Engineer: How does a nanobody grip a site that mixes greasy patches with both kinds of charge? The target is a polyketide cyclase/dehydrase from Oscillospiraceae, possibly one domain of it.

Target sequence: MKRERISQMAAVLHAPVEQVWNVVTDNTDWSWRSDLCAIKEKPDGVTFIEYPKKGSETVFRIVKKDPYRLYAFHMEHAMFTGEWTGEFSKAPSGGTCIVFTERLRIRNPVIWLLSFALMDLHGMQERYFHDLRVKLGEKSDEEA

Starting nanobody: EVQLVESGGGLVQAGGSLRLSCVASGIDIKDDVLAWYRQPPGNERDWVATILYDKTGYADSVKGRFTVSRDNAKNTLYLQMNSLEPEDTATYYCWDYELKIWGQGTLVTVSS

This is the structural model for those sequences.
Amino acid sequence: MKRERISQMAAVLHAPVEQVWNVVTDNTDWSWRSDLCAIKEKPDGVTFIEYPKKGSETVFRIVKKDPYRLYAFHMEHAMFTGEWTGEFSKAPSGGTCIVFTERLRIRNPVIWLLSFALMDLHGMQERYFHDLRVKLGEKSDEEA
Amino acid sequence: EVQLVESGGGLVQAGGSLRLSCVASGIDIKDDVLAWYRQPPGNERDWVATILYDKTGYADSVKGRFTVSRDNAKNTLYLQMNSLEPEDTATYYCWDYELKIWGQGTLVTVSS
């Protein structure tokens, strides 16, 4: 029974891959995320919870953390489950290429149909990339 | 019985200060994600500030004017509100994200 939403987005950043990785994976500093109130890491070392400004929290469980290459986690939310993967590589320019993929499975068929009208997954990823560029001190490429 | 009880609201002139308190009973809040929200008249509740251990976060509209803190020995969450503006008029609520409970609220009115 497969009710999936998939969103993938890529960007090229000027910062080196180590810096980008450290910002993305540091759950103790959520201040750069415009959509969040807090992140709480659990004592097990692999689980963290994101508390959004709007809506219900999401529980994340890290399934892969290959430094500077691949970060992946499973997501649990009241309305969906899912997986997130972040692929990191060096760009030819000396910066970083990132490809972030989010795959959500909506628990309820009615909510799944409504989610196409009510959930802007691509826009959520754009907000994330914007916040990341600001944290790194970079201007949007679309303005350059 | 688990309760959050806000106090310290009242009428204050623009430019003034207030300190709100939220006392927890029936639970220990030291490891919980705690927040202040506010509900302006006729509007929805808006996030104001959050605290977890030594980390805090603020809405853009209150950054630099409001400070969230807590005293674990007194099991109390605080909100120091400085340079108050009429737009800060609202009922202020404390929230525990872990227990999903609200306090009853305390009204803050800022007059021009």

Analyst: Everything here, structures and effects on binding alike, is a presumably reasonable computed guess rather than a measurement. With each chain numbered sequentially, binder Trp47, Thr50 and Tyr97 initially surround target Cys37, while binder Val33 rests against target Lys40 and Tyr51. Those three target residues lie in strands, with target Trp30 and Glu57 in nearby loops.

Engineer: What happens with the binder mutations I29L in CDR1 and L99N in CDR3?

Analyst: Predicted affinity is about the same. Neither position holds a steady contact with the target before or after, which probably explains the indifference. The starting design remains the incumbent, our best so far.

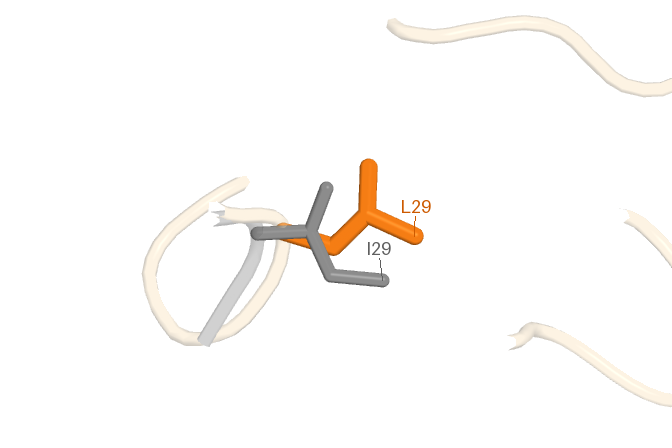
I29L is shown with the old side chain gray and the new one orange; target residues, blue in close-ups, are too distant to appear here. The close-ups each come from a single predicted structure, whose polar contacts are dashed; the text counts only contacts that most of the models share.

Engineer: And D31A, in CDR1?

Analyst: It ties with the incumbent in silico. Binder residue 31 hydrogen-bonds to target Lys40 through its backbone, which alanine can do as well as aspartate. The mutation is not kept.

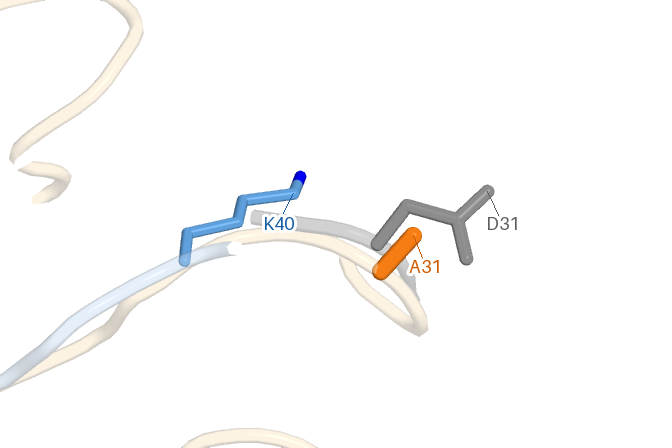
D31A is shown beside target Lys40.

Engineer: How about T50N in CDR2 with K100R in CDR3?

Analyst: The pair is expected to reduce affinity. Binder Thr50 normally sits against target Cys37, and binder Lys100 forms a salt bridge with target Glu57. This candidate cannot be placed reliably, so neither mutation can be singled out.

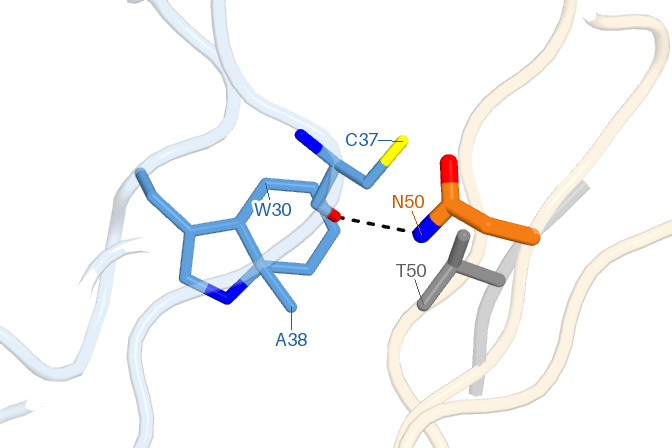
T50N appears with target Trp30, Cys37 and Ala38.

Engineer: What about L52W in CDR2, with Y97F and E98K in CDR3?

Analyst: That candidate underperforms badly in silico, and its placement is uncertain. In the incumbent, binder Leu52 touches target Trp30 and Lys40, while binder Glu98 pairs with that lysine and hydrogen-bonds to target Tyr51. Reversing the charge plausibly causes repulsion, though the two aromatic substitutions may contribute.

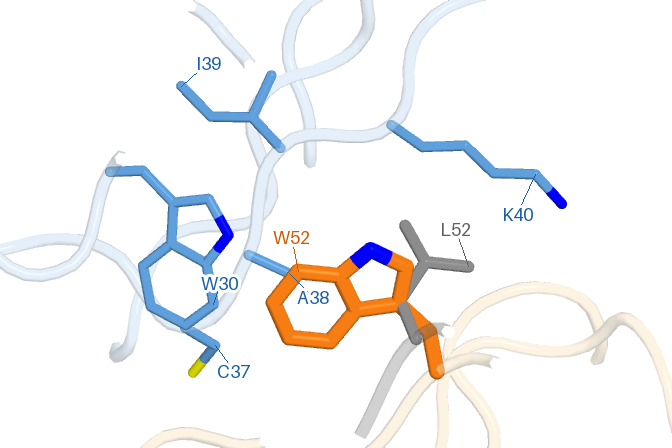
L52W is drawn with target Trp30 and Cys37 through Lys40.

Engineer: Suppose we combine D31L, Y97W and K100P.

Analyst: This is expected to enhance affinity, and it becomes the incumbent. Binder Leu31 keeps the backbone bond, and the larger Trp97 ring reaches target Pro52 as well as Cys37 and Tyr51. Proline gives up the salt bridge to target Glu57. Elsewhere, binder Tyr37 and Lys55 gain hydrogen bonds to the backbones of target Lys53 and Thr28, respectively. The gains seem to outweigh the loss, but no single mutation can claim them.

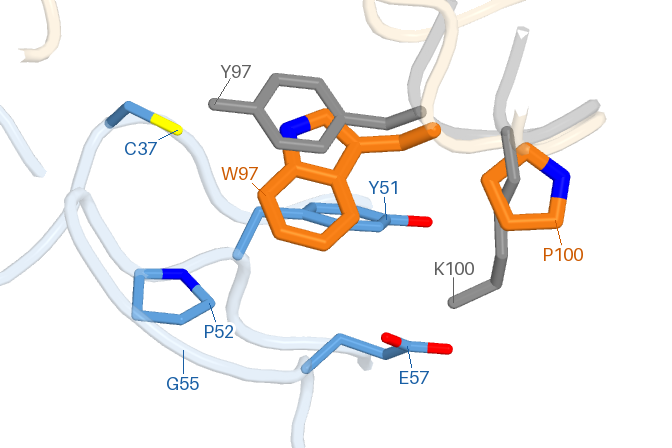
Y97W and K100P appear with target Cys37, Tyr51, Pro52 and Glu57.

Engineer: From there, what do K55R in CDR2 and P100K do?

Analyst: Together they outperform the incumbent in silico, and both carry forward. Binder Lys100 recovers its salt bridge to target Glu57. Binder Arg55 stays against target Trp30 and now leans on target Thr28 without the hydrogen bond. The restored charge pair is a likely contributor, although this candidate does not isolate it.

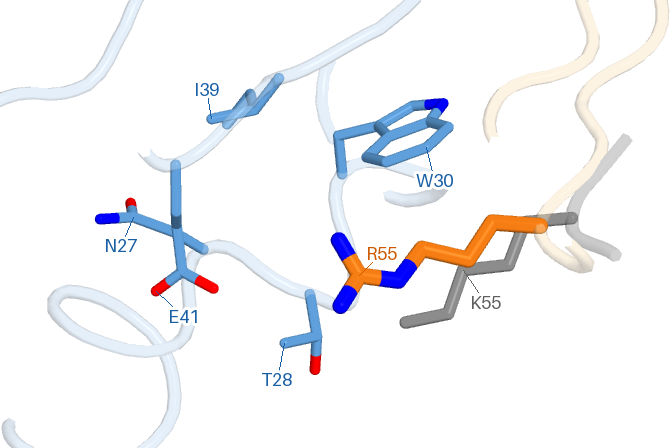
K55R is shown near target Thr28, Trp30 and Glu41.

Engineer: How do L52T, Y53W and W97Q fare?

Analyst: They are expected to reduce affinity sharply, and no dependable arrangement emerges. Binder Tyr53, in CDR2, only grazes target Lys40 beforehand, but binder Leu52 and Trp97 cover largely nonpolar surface. Making both more polar may spoil that fit, though new bulk at 53 could also matter.

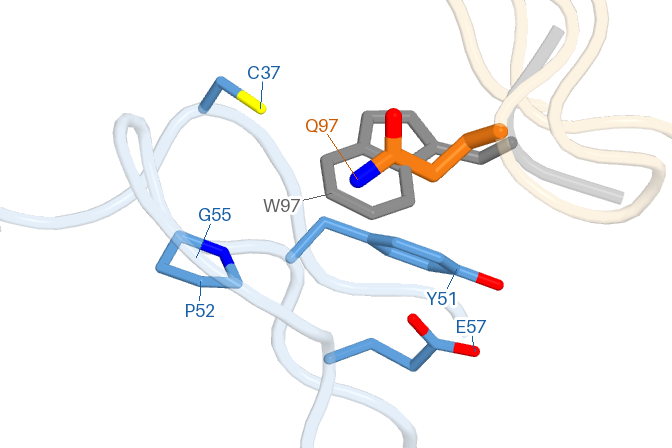
W97Q is drawn with target Cys37, Tyr51 and Pro52.

Engineer: And L52V, R55K and W97Y?

Analyst: This set underperforms in silico. Binder Val52 keeps leucine's partners, but Lys55 loses target Thr28, and binder Tyr97 retains only target Tyr51. Binder Thr50 leaves target Cys37, and binder Tyr37 loses its hydrogen bond. New contacts from binder Tyr53 to target Lys40 and the Glu41 backbone apparently do not compensate.

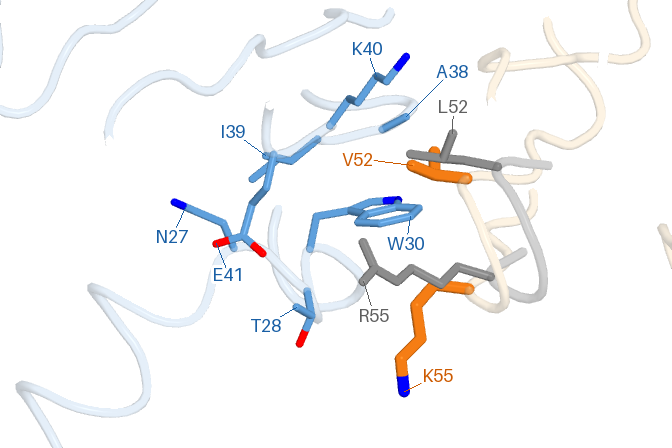
L52V and R55K appear with target Thr28, Trp30, Lys40 and Glu41.

Engineer: What if W97Y comes with E98D?

Analyst: Expected affinity falls. Binder Asp98 still pairs with target Lys40 but loses the hydrogen bond to target Tyr51, perhaps because it is one carbon shorter. Binder Tyr97 again touches only that tyrosine, and the bond from binder Tyr37 disappears, so either mutation could be responsible.

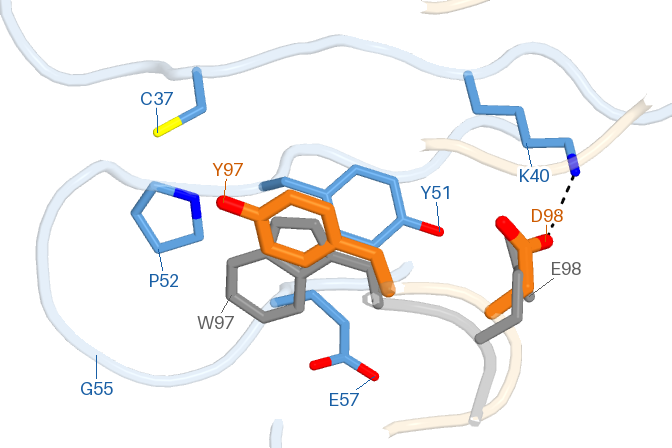
W97Y and E98D are shown with target Cys37, Lys40, Tyr51 and Pro52.

Engineer: And W97Y alongside L31Q and Y53L?

Analyst: In silico, it underperforms by a wide margin. Binder Gln31 keeps the backbone bond, Leu53 has no steady partner, and Tyr97 holds target Cys37 and Tyr51 but not Pro52. Binder Tyr37 loses its bond, while binder Glu98 adds packing against target Lys40. These modest shifts do not fully explain so large a drop.

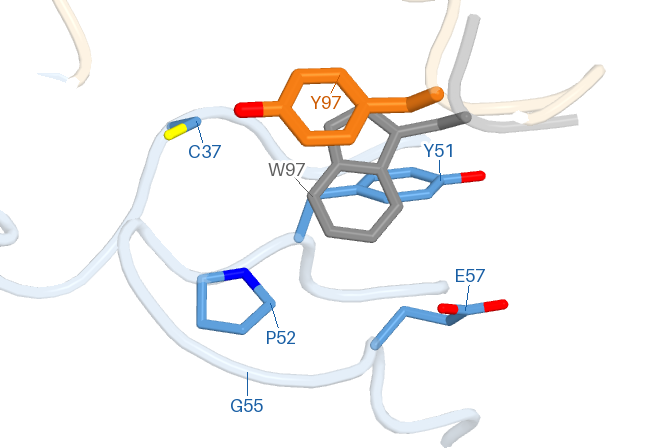
W97Y appears beside target Cys37, Tyr51 and Pro52.

Engineer: What does L31Q do alone?

Analyst: It leaves predicted affinity essentially unchanged, so leucine stays. The backbone bond to target Lys40 survives another side chain. That suggests the previous drop involves Y53L, W97Y or the combination.

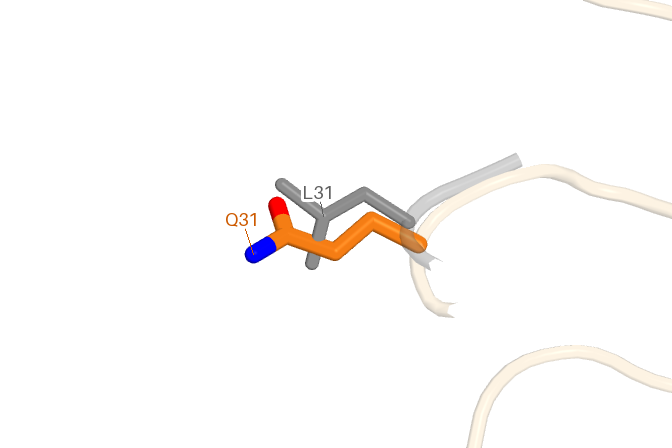
L31Q is shown with no target residue near enough to draw.

Engineer: How about T50V with K100Q?

Analyst: These are expected to reduce affinity greatly. Binder Val50 still meets target Cys37 but lacks threonine's hydroxyl. Binder Gln100 replaces the salt bridge to target Glu57 with a hydrogen bond, and binder Trp97 also comes against that glutamate. Losing the charge, the hydroxyl or both may account for the result.

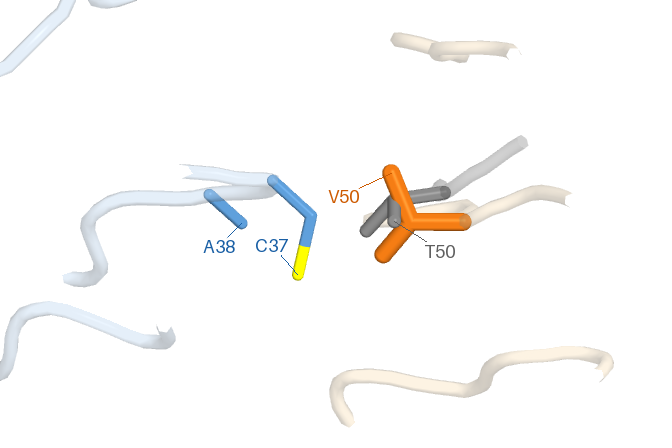
T50V is drawn with target Cys37 and Ala38.

Engineer: And K100N by itself?

Analyst: It underperforms the incumbent in silico. Short, neutral asparagine makes no lasting contact where lysine reaches target Glu57. As a lone mutation, it gives cleaner evidence that this salt bridge helps.

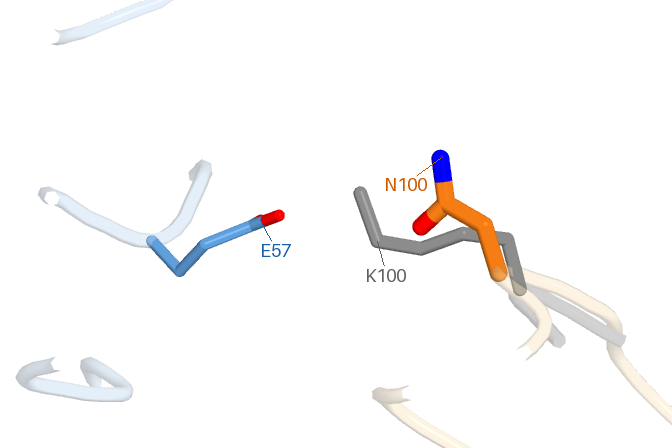
K100N is shown beside target Glu57.

Engineer: What comes of T50N with E98R?

Analyst: A large loss of affinity is predicted, with no trustworthy binding geometry. Arginine puts a positive charge where binder Glu98 pairs with target Lys40, so repulsion is plausible. However, T50N belongs to an earlier losing candidate too, and may disturb the fit at target Cys37.

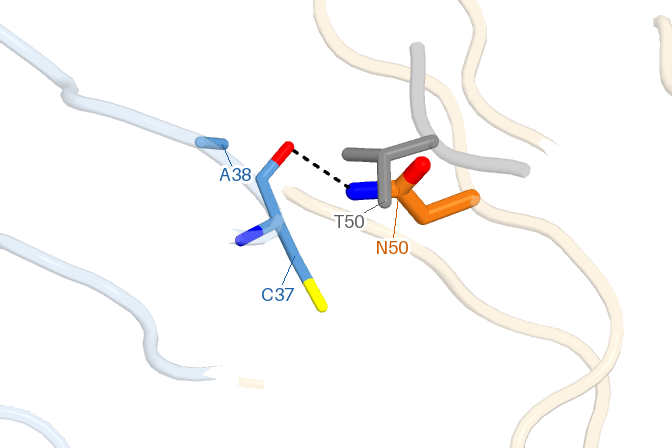
T50N appears with target Cys37 and Ala38.

Engineer: What about E98W alone?

Analyst: That mutation is expected to reduce affinity severely. Both the salt bridge to target Lys40 and the hydrogen bond to target Tyr51 vanish, and tryptophan finds no stable contact instead. Aromatic bulk appears to be no substitute for the carboxylate.

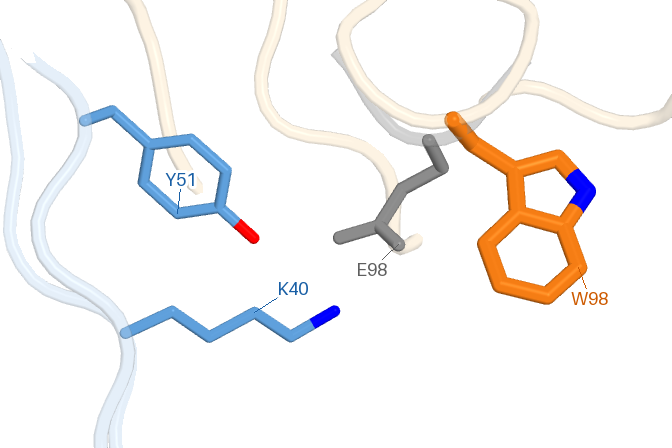
E98W is drawn with target Lys40 and Tyr51.

Engineer: How does a candidate with L31K, L52Y and W97F compare?

Analyst: It underperforms in silico. Binder Lys31 loses the backbone bond and merely brushes target Lys40, while binder Tyr52 keeps leucine's partners. Binder Phe97 gives up target Pro52, and binder Tyr37 loses its bond. Those losses seem to outweigh a new salt bridge from binder Arg55 to target Glu41 and extra packing by binder Glu98.

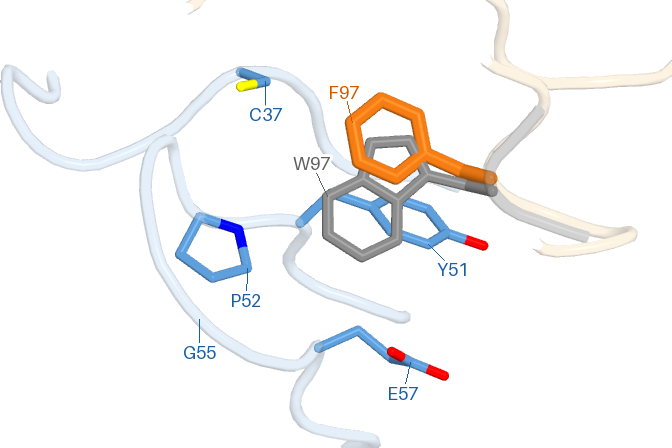
W97F appears with target Cys37, Tyr51 and Pro52.

Engineer: And W97V alone?

Analyst: Valine is expected to enhance affinity, making this the new incumbent. It keeps target Cys37 and Tyr51 while releasing Pro52. Meanwhile, binder Thr50 gains a hydrogen bond to the target Cys37 backbone, binder Arg55 pairs with target Glu41, and binder Glu98 settles against target Lys40. A compact side chain may let the surrounding interface seat better. Reaching target Pro52 looks dispensable, so its loss alone is a poor explanation for the earlier setbacks.

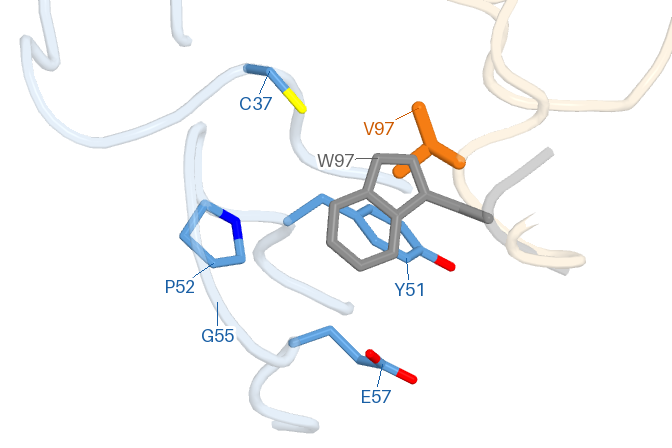
W97V is shown with target Cys37, Tyr51 and Pro52.

Engineer: What about L31A with G57I in CDR2?

Analyst: The pair underperforms in silico and is dropped. Binder Ala31 keeps the backbone bond. Where glycine hardly reaches target Trp30, isoleucine presses against target Trp30, Ser31 and Cys37. Binder Arg55, however, trades its salt bridge with target Glu41 for a hydrogen bond to the target Thr28 backbone. That trade may cost more than the added packing returns.

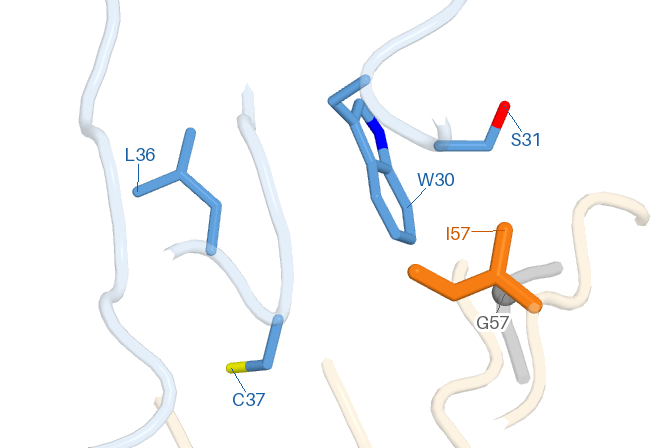
G57I is drawn with target Trp30, Ser31, Leu36 and Cys37.

Engineer: Which design comes out best overall?

Analyst: The W97V candidate, which far outperforms the start in silico and has a confidently modelled interface. Its net mutations are D31L, K55R and Y97V.

Final sequence: EVQLVESGGGLVQAGGSLRLSCVASGIDIKLDVLAWYRQPPGNERDWVATILYDRTGYADSVKGRFTVSRDNAKNTLYLQMNSLEPEDTATYYCWDVELKIWGQGTLVTVSS

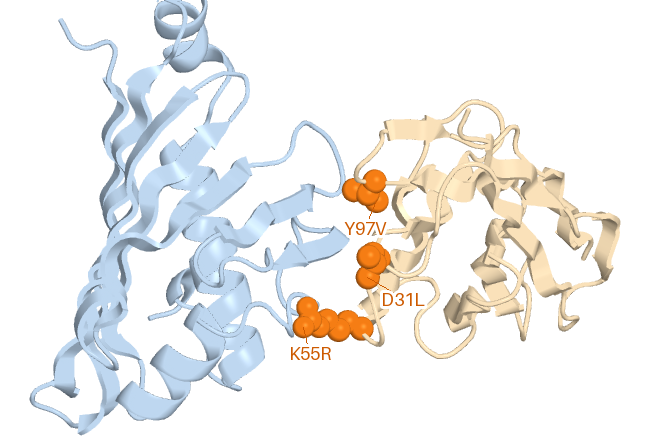
The whole final complex has the target pale blue and the binder pale orange, with side chains that differ from the start as orange spheres.

Engineer: So what does this target want from a binder?

Analyst: The predictions favor compact packing bordered by matched charges. On the binder, that means valine at 97 against target Cys37 and Tyr51, glutamate at 98 for target Lys40, and lysine at 100 for target Glu57. Single mutations support all three choices.

Evidence is less direct for binder Thr50 at target Cys37, binder Leu52 against target Lys40, and binder Arg55 opposite target Glu41, since these change only in combinations. Binder position 31 bonds through its backbone and accepts several side chains, though the candidate with lysine loses that bond. The framework takes part too: binder Trp47 covers target Cys37 and Lys53, binder Tyr37 bonds to that lysine's backbone, and binder Glu44 pairs with target Lys54.

The predictions argue against removing or reversing the binder's charge at 98, neutralizing 100, or adding bulk merely to touch more surface. They favor judging each side chain by what happens across the whole interface.